Scientist: What surface does this antibody Fv cover? The target is a TipAS antibiotic-recognition domain-containing protein from Paenibacillaceae.

Target: MREQNEHLKQAYDFDLLESVQIDSEAMNEMASQAAVFMSEMGRALKAGVKHTDEHVFDAIRSHLAFLNQQGHSLSAADFALQTRFFLEDDFHLRMLEGQQTGLAYYLAAAADAYASS

Starting design: VH: EVQLVESGGGLMRPGGSLKLSCAASGFTSKYAMESWVRQTPEKRLEWVAYIDIPLPMIYYADTEKGRFTISRDNAKNTLYLQLSSLKIEDTAMYYCVRLDFVPRLKFYWGQGTSVTVSS VL: DIKMTQSPSSMYASLGERVTFTCKASQDIDGSVSWFQQRPGKSPKTLIYRASNLEDGVPSRFSGSGSGQDYSLTISSLEYEDMGVYFCLQLYTELLTFGGGTKLELK

In silico complex, binder last:
């Protein structure tokens, strides 16, 4: 629990969301933030971080807060529904699986758990 | 009746900028992908960029690296493409294309807006 | 990137003929192909989605088939209004790609 949270902080640096991975010429702000979020979820999955971990929930919360600051008005339930759509649509499932094996399922599980908390 | 209406095309010199718009109306599907597809004078079709709705996942074709920006104003149901550092090879008809996924895959094409880049 | 190859680049046919367009993908795309018709001076129009499903409002003389890497669009009996360019599109990967098109002209 707490020791696991401190291990996860060492494995992931969520404070670097505006990291230098973002190509300053290529991406609008929204696309850059979405790519960073998906990269964070993929890294968490690969590192064996549980989908209910506090740092996973913090990433989801920050992502939704950013989107809502941009005028999207997305609830935690809306997010969970869209992540379920990603599992059901072949095109989107293939895209997420291409980033990291299991990412679509991990994201949906995390989104459902977050919406239930 | 669903509708996609493009605007903002024109004649530009190389290095110029344009902002294309696509006004969408009548769509009821919750999950969609809105995109820009261009057709060159040689009649080749190229997917330029797309954005998912409502969760905005954005993708660009490799040939557009850093020069084009797709965005959406959800309140106005309007898709945008900002074209910057225009080149002669960007001359094309630019189509707004929407893909609905539920209950099944369905494509909607606008009528296009013309962009010409010449010296 | 998945390359979609359409050949020939143009063909001639007479009214009433059976016409077949082909599209080959550089890898297996599991039927994730759509077909479009572009009449002269018009925007593209969807004919077929997911390899073999006829789009609403498209005449029954059009049909799609294929699997794996090889896909076809068939007009069972050519009509004058069928003149134009025919494109395939793969929707298998995030980098969506069109074939180069096949122009259909009357003899």
């Amino acid at each position: 629990m707490r020791e696991q949270n401190e291990h996860l902080k060492q494995a992931y640096d969520f404070d670097l969301l505006e990291s230098v991975q973002i190509d300053s010429e290529a991406m609008n702000e929204m696309a850059s933030q979405a790519a960073v979020f998906m990269s964070e979820m993929g890294r968490a999955l690969k590192a064996g971080v549980k989908h209910t971990d506090e740092h996973v929930f913090d990433a989801i919360r920050s992502h939704l807060a950013f989107l809502n600051q941009q005028g999207h008005s997305l609830s935690a339930a809306d997010f969970a529904l869209q992540t379920r759509f990603f599992l059901e649509d072949d095109f989107h499932l293939r895209m997420l699986e291409g980033q990291q094996t299991g990412l679509a399922y991990y994201l949906a599980a995390a989104a459902d758990a977050y919406a239930s908390s | 009746e669903v509708q996609l209406v493009e605007s903002g095309g024109g004649l530009m010199r190389p290095g110029g900028s344009l902002k294309l718009s696509c006004a969408a109306s009548g769509f009821t599907s919750k999950y969609a992908m809105e995109s820009w597809v261009r057709q060159t004078p040689e009649k080749r079709l190229e997917w330029v960029a797309y954005i998912d709705i409502p969760l905005p996942m954005i993708y660009y074709a490799d040939t557009e690296k850093g020069r084009f920006t797709i965005s959406r104003d959800n309140a106005k149901n309007t898709l945008y493409l900002q074209l910057s550092s225009l080149k002669i090879e960007d001359t094309a008809m630019y189509y707004c294309v929407r893909l609905d996924f539920v209950p099944r895959l369905k494509f909607y094409w606008g009528q296009g807006t013309s962009v010409t880049v010449s010296s | 990137d998945i390359k979609m190859t359409q050949s020939p680049s143009s063909m001639y046919a007479s009214l009433g003929e059976r016409v077949t367009f082909t599209c080959k993908a550089s890898q297996d795309i599991d039927g994730s192909v759509s077909w479009f018709q572009q009449r002269p001076g018009k925007s593209p129009k969807t004919l077929i989605y997911r390899a073999s499903n006829l789009e609403d409002g498209v005449p029954s003389r059009f049909s799609g088939s294929g699997s794996g890497q090889d896909y076809s669009l068939t007009i069972s009996s050519l009509e004058y209004e069928d003149m134009g360019v025919y494109f395939c599109l793969q929707l298998y990967t995030e980098l969506l790609t069109f074939g180069g098109g096949t122009k259909l002209e009357l003899k």

Colleague: A mostly helical surface, where F85, F86, F91 and M95 lie among polar and charged residues such as Q82, D90, H92 and R94. Structures and outcomes here are all computed, with nothing measured. Numbering is sequential along each chain; antibody residues are marked heavy or light, and unmarked ones are the target's.

Scientist: Would heavy Y50Q/I58L with light Y92K make a weaker binder?

Colleague: Yes, weaker in the prediction. Light Y92, in CDR-L3, rests against R94 and hydrogen-bonds to it through the backbone. Lysine instead puts a positive charge beside that arginine, a plausible cause, though not an isolated one. Heavy Q50 loses faint contact with F91 and M95, while heavy L58 still meets A31.

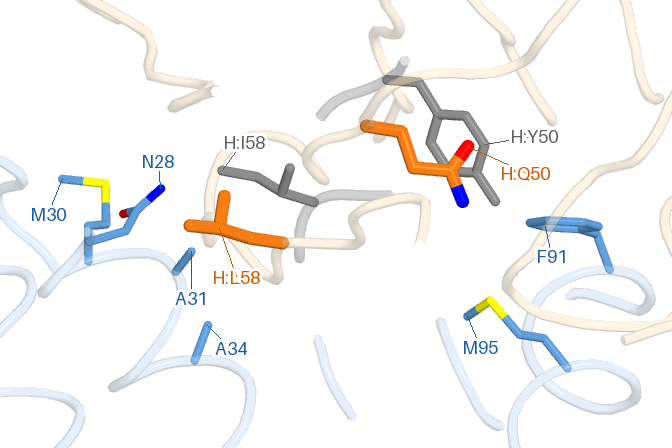
Heavy I58L and Y50Q near A31, F91 and M95, with old side chains gray, new ones orange and target residues blue. Here and below, any dashes link polar atoms that lie close in one sampled model; a bond that most other predictions lack is treated as absent in the text.

Scientist: Any binding penalty from heavy Y50F/I53P with light S32V?

Colleague: None predicted, and no bonus either. In CDR-L1, light V32 replaces a hydrogen bond to R94 with packing. Both heavy positions, in CDR-H2, give up marginal contacts. The binder shifts, losing some contacts at heavy P54 and L55 but bringing heavy I58 against M27, which may compensate.

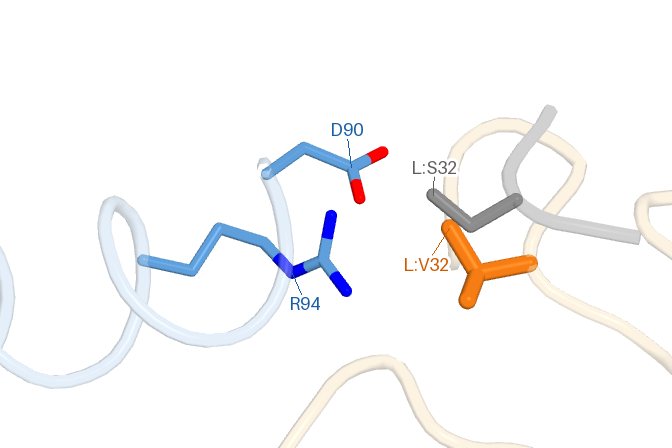
Light S32V beside D90 and R94.

Scientist: Does binding survive heavy D52N/P56I/F101S with light Y92V intact?

Colleague: No, predicted binding weakens greatly, and no reliable pose emerges. The original residues hydrogen-bond to H92 (heavy D52), lie against M30, L67 and H72 (heavy P56), cover F85, D89 and H92 (heavy F101), and hold R94 (light Y92). Removing two aromatic rings could be costly, but the blame cannot be divided.

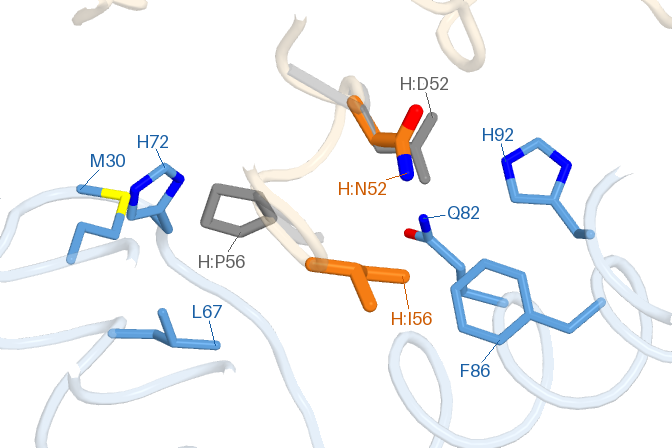
Heavy P56I and D52N laid onto the earlier pose, near M30, L67, H72 and H92.

Scientist: Characterise the outcome of heavy D52S/V102L with light Y92F.

Colleague: Impaired binding, as modelled. Heavy S52 only grazes Q82 and H92, without aspartate's hydrogen bond, and framework heavy T69 leaves N28. Heavy L102 still meets F85, and light F92 keeps both interactions with R94. The lost bond is one suspect among several.

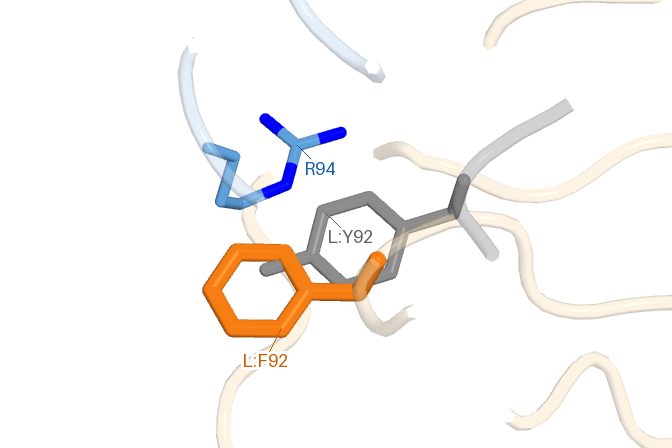
Light Y92F beside R94.

Scientist: Does heavy D52M alone weaken the binder?

Colleague: No, it is predicted to be about equivalent. Methionine trades the H92 hydrogen bond for packing against F91 and H92, while the pose moves and heavy P54 and L55 lose some contacts. That bond therefore seems replaceable, perhaps if the new side chain is long enough to pack instead.

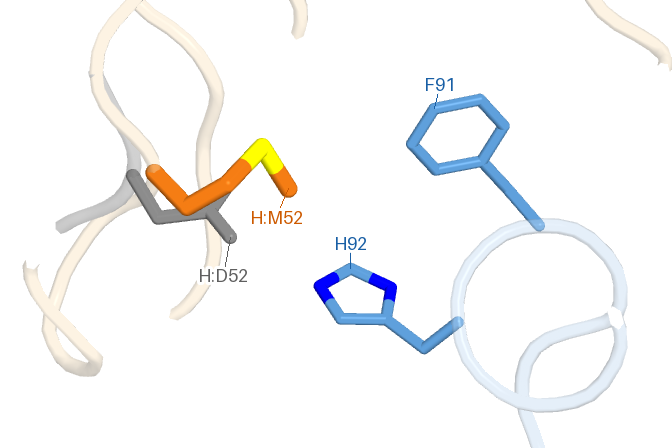
Heavy D52M near F91 and H92, with the old binder laid onto the new pose.

Scientist: Is there a penalty for heavy I53L/F101I with light R50Q/L96S?

Colleague: Yes, a large predicted one, with no trustworthy pose. These mutations remove the heavy F101 ring, the charge light R50 needs for its salt bridge to D90, and the nonpolar side chain light L96 sets against F91. Heavy I53 only brushes Q82 to begin with. Any of those losses might contribute.

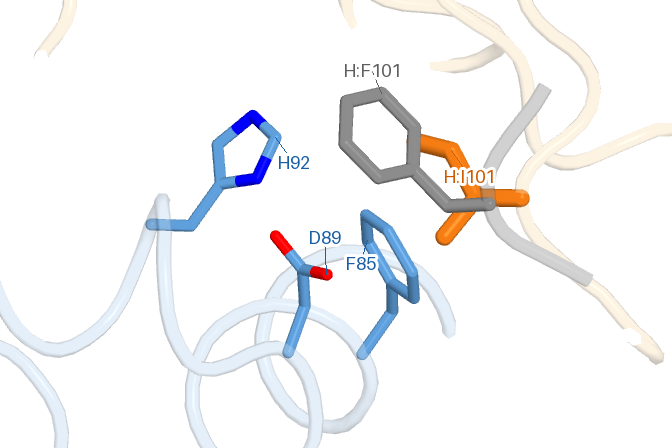
Heavy F101I near F85, D89 and H92.

Scientist: Does binding stay intact with just heavy F101N?

Colleague: No, it drops sharply in the prediction. Phenylalanine in this CDR-H3 position spans F85, D89 and H92, whereas the smaller, polar asparagine reaches only F85. The binder moves, and new contacts from heavy Y50 to F91 and heavy S71 to M27 do not make up for it. This single mutation suggests the broad ring matters, consistent with both earlier mutants that lack it.

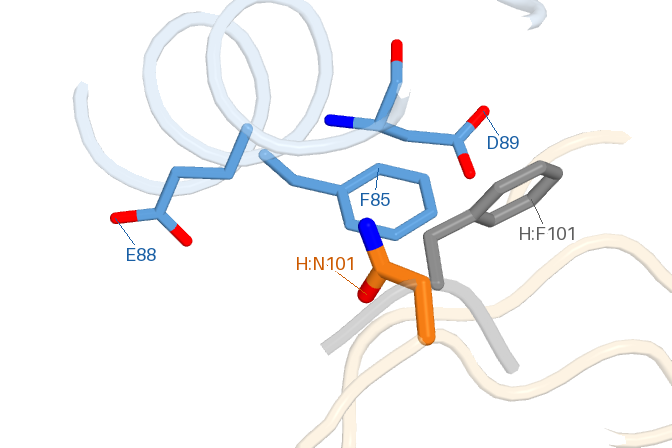
Heavy F101N near F85, E88 and D89, with the old binder laid onto the new pose.

Scientist: How would you describe heavy Y50W/P54T with light S32I?

Colleague: Predicted binding is essentially unchanged. The larger heavy W50 ring settles against F91 and M95. However, heavy T54 loses L74 and only skims Q82, light I32 gives up the R94 hydrogen bond, and heavy L55 and P56 shed contacts. Gains and losses may cancel.

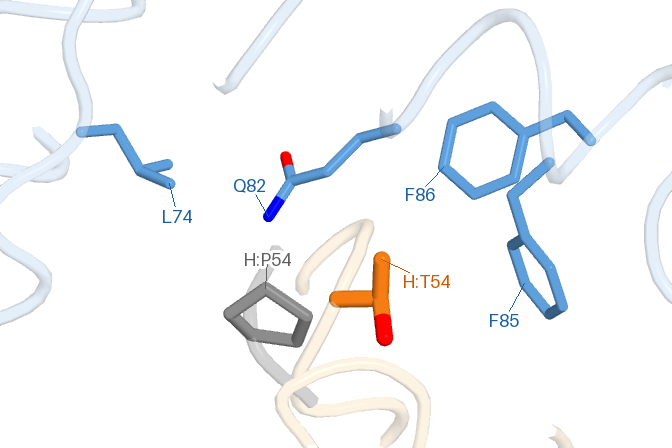
Heavy P54T among L74, Q82, F85 and F86.

Scientist: I wonder whether heavy V102T makes a weaker binder.

Colleague: Stronger, in fact, by prediction, and it becomes the running best. Threonine resembles valine in shape but carries a hydroxyl, and both sit against F85 from CDR-H3. The pose adjusts, with heavy Q82 reaching V20 and heavy P54 leaving L74. These contacts do not clearly explain the gain.

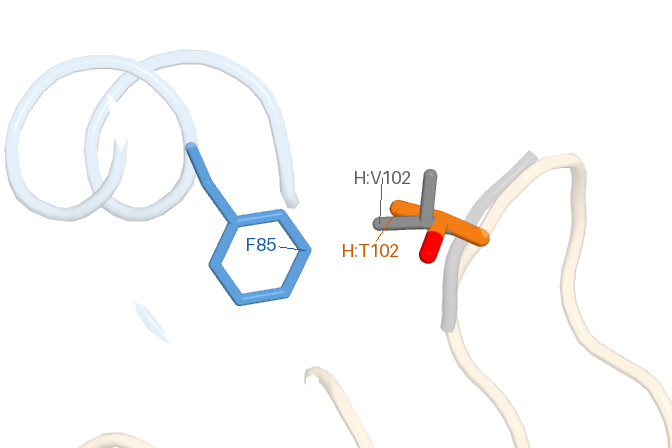
Heavy V102T beside F85, with the old binder laid onto the new pose.

Scientist: Any cost to adding light S32D to that?

Colleague: Yes, a predicted penalty. Aspartate turns serine's hydrogen bond with R94 into a salt bridge. But the binder shifts, and although heavy P54 regains L74, the light R50 bridge to D90 and the light L91 backbone bond to R94 both disappear. One attractive charge pair apparently costs the surrounding network more than it adds.

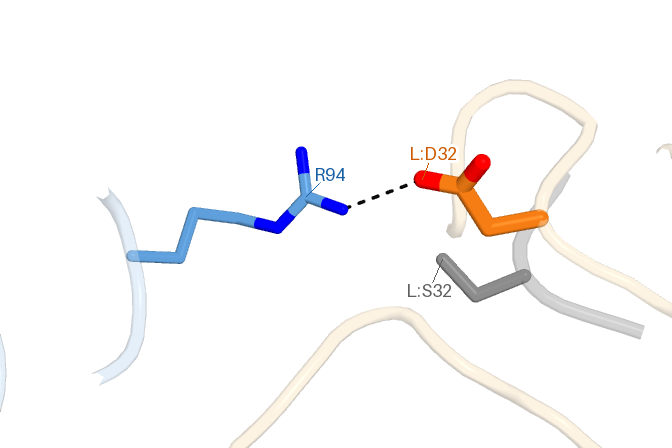
Light S32D beside R94.

Scientist: Does binding hold up under heavy M33L with light L91N/E94D/L95W?

Colleague: No, modelled binding weakens. Light N91 loses leucine's packing on F91 and the backbone bond to R94, while the shorter light D94 scarcely reaches M95. Heavy L33 keeps F91, and light position 95 has no stable contact either way. The shifted pose also loses the D90 salt bridge and the V20 contact. A loosened light-chain grip is a reasonable inference.

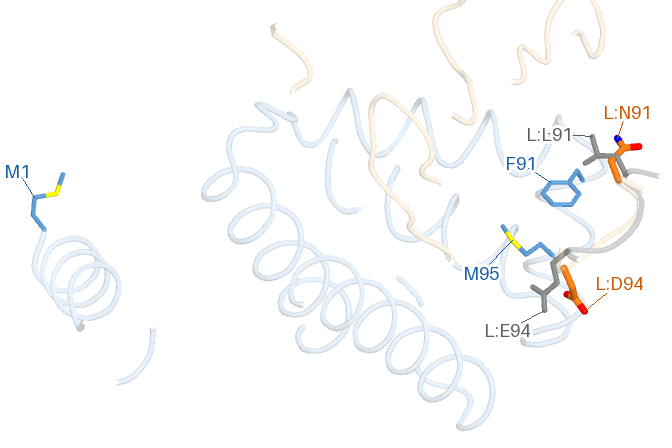
Light E94D and L91N near F91 and M95.

Scientist: Characterise heavy P54A/P56L/T102A.

Colleague: Improved predicted binding, making this the running best. Heavy P54 lies against F85 and F86 beforehand; alanine instead makes a backbone hydrogen bond to Q82, possibly helped by the amide hydrogen that proline lacks. Heavy L56 reaches A34 and L67, where proline meets M30. Heavy A102 keeps F85, and the V20 contact goes as the pose shifts. CDR-H2 may fit better, but no mutation earns the credit alone.

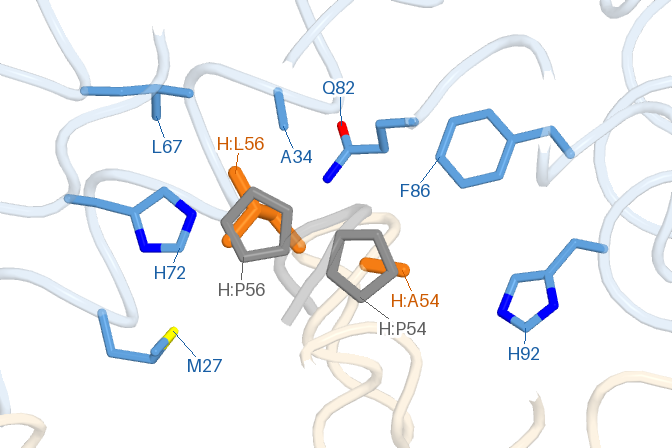
Heavy P56L and P54A near A34, L67, Q82 and F86.

Scientist: Is the binder weaker with heavy Y50V/A54V/L56G and light Y92L?

Colleague: Yes, much weaker as computed. Heavy G56 has no side chain to reach L67 and only grazes A34. Heavy V54 exchanges the Q82 bond for packing on F85, F86 and H92, and heavy V50 loses its faint contacts. Light L92 still touches R94, but in the shifted pose neither it nor light S32 hydrogen-bonds there. Both chains lose anchors, which probably adds up.

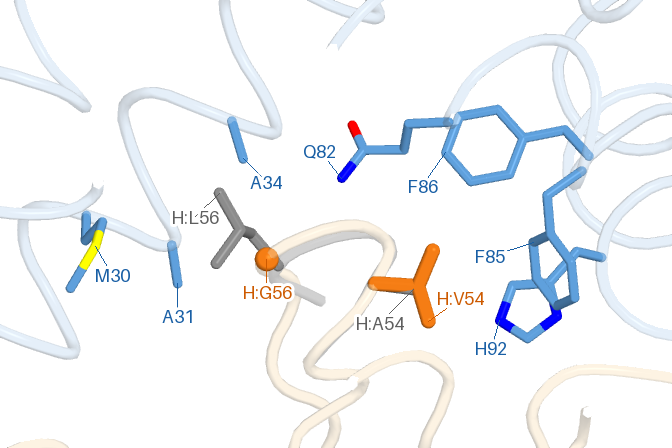
Heavy A54V and L56G near A34, Q82, F85 and F86.

Scientist: Any penalty from heavy F107Y?

Colleague: Neither penalty nor bonus is predicted. This CDR-H3 position makes no lasting target contact with either ring, so the added hydroxyl presumably has nothing there to engage. The running best stays.

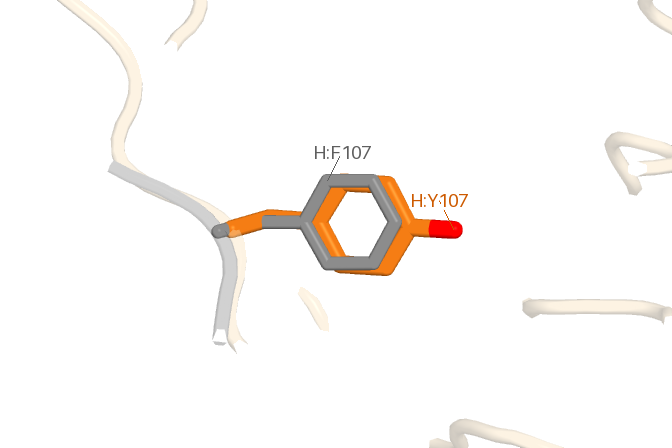
Heavy F107Y, with no target residue close enough to draw.

Scientist: Does binding survive heavy I53L/M57S/A102I with light I29V?

Colleague: Yes, and the prediction improves, so these are carried forward. Heavy I102 offers F85 more nonpolar surface than alanine does. Heavy L53 now brushes M27, heavy S57 swaps a glancing contact with M95 for one with A31, and light position 29 stays off the target. Meanwhile heavy A54 gains F85 and heavy L56 gains H72. Snugger packing may explain it, though no mutation is isolated.

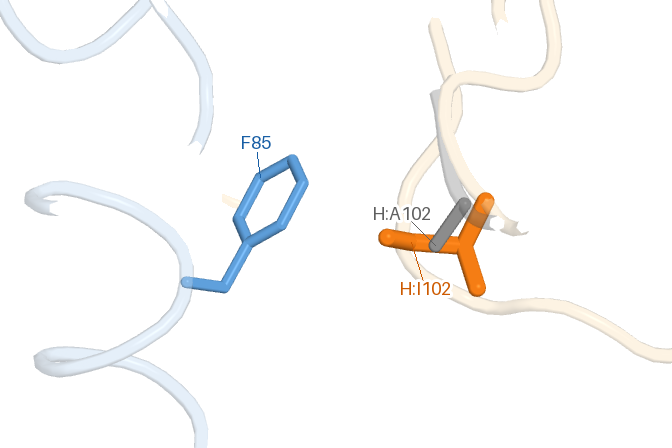
Heavy A102I beside F85.

Scientist: Which design comes out best overall?

Colleague: That one, with heavy I53L/P54A/P56L/M57S/V102I and light I29V relative to the start. Its predicted binding is far better, and its interface is modelled with confidence.

Final design: VH: EVQLVESGGGLMRPGGSLKLSCAASGFTSKYAMESWVRQTPEKRLEWVAYIDLALLSIYYADTEKGRFTISRDNAKNTLYLQLSSLKIEDTAMYYCVRLDFIPRLKFYWGQGTSVTVSS VL: DIKMTQSPSSMYASLGERVTFTCKASQDVDGSVSWFQQRPGKSPKTLIYRASNLEDGVPSRFSGSGSGQDYSLTISSLEYEDMGVYFCLQLYTELLTFGGGTKLELK

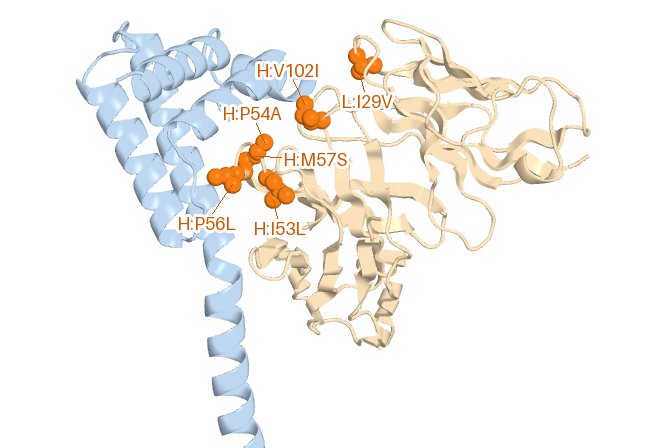
The whole final complex, with the target pale blue, the binder pale orange and side chains that differ from the start as orange spheres.

Scientist: So what does this target want from a binder?

Colleague: The predictions favor an aromatic ring at heavy 101, spanning F85, D89, F91 and H92. Heavy 102 is more tolerant, with threonine, alanine and isoleucine each meeting F85 in an improved design. In CDR-H2, the favored combination has a small heavy A54 bonding to Q82, heavy L55 against F86, H92 and L96, and heavy L56 against M27, L67 and H72. Heavy 52 accepts aspartate or methionine beside H92.

On the light chain, they favor keeping light R50 paired with D89 and D90, light S32, L91 and Y92 around R94, and light L91 and L96 against F91. They argue against asparagine at heavy 101 and aspartate at light 32. Less certainly, since these come with other mutations, they disfavor glycine at heavy 56 and a positive charge at light 92.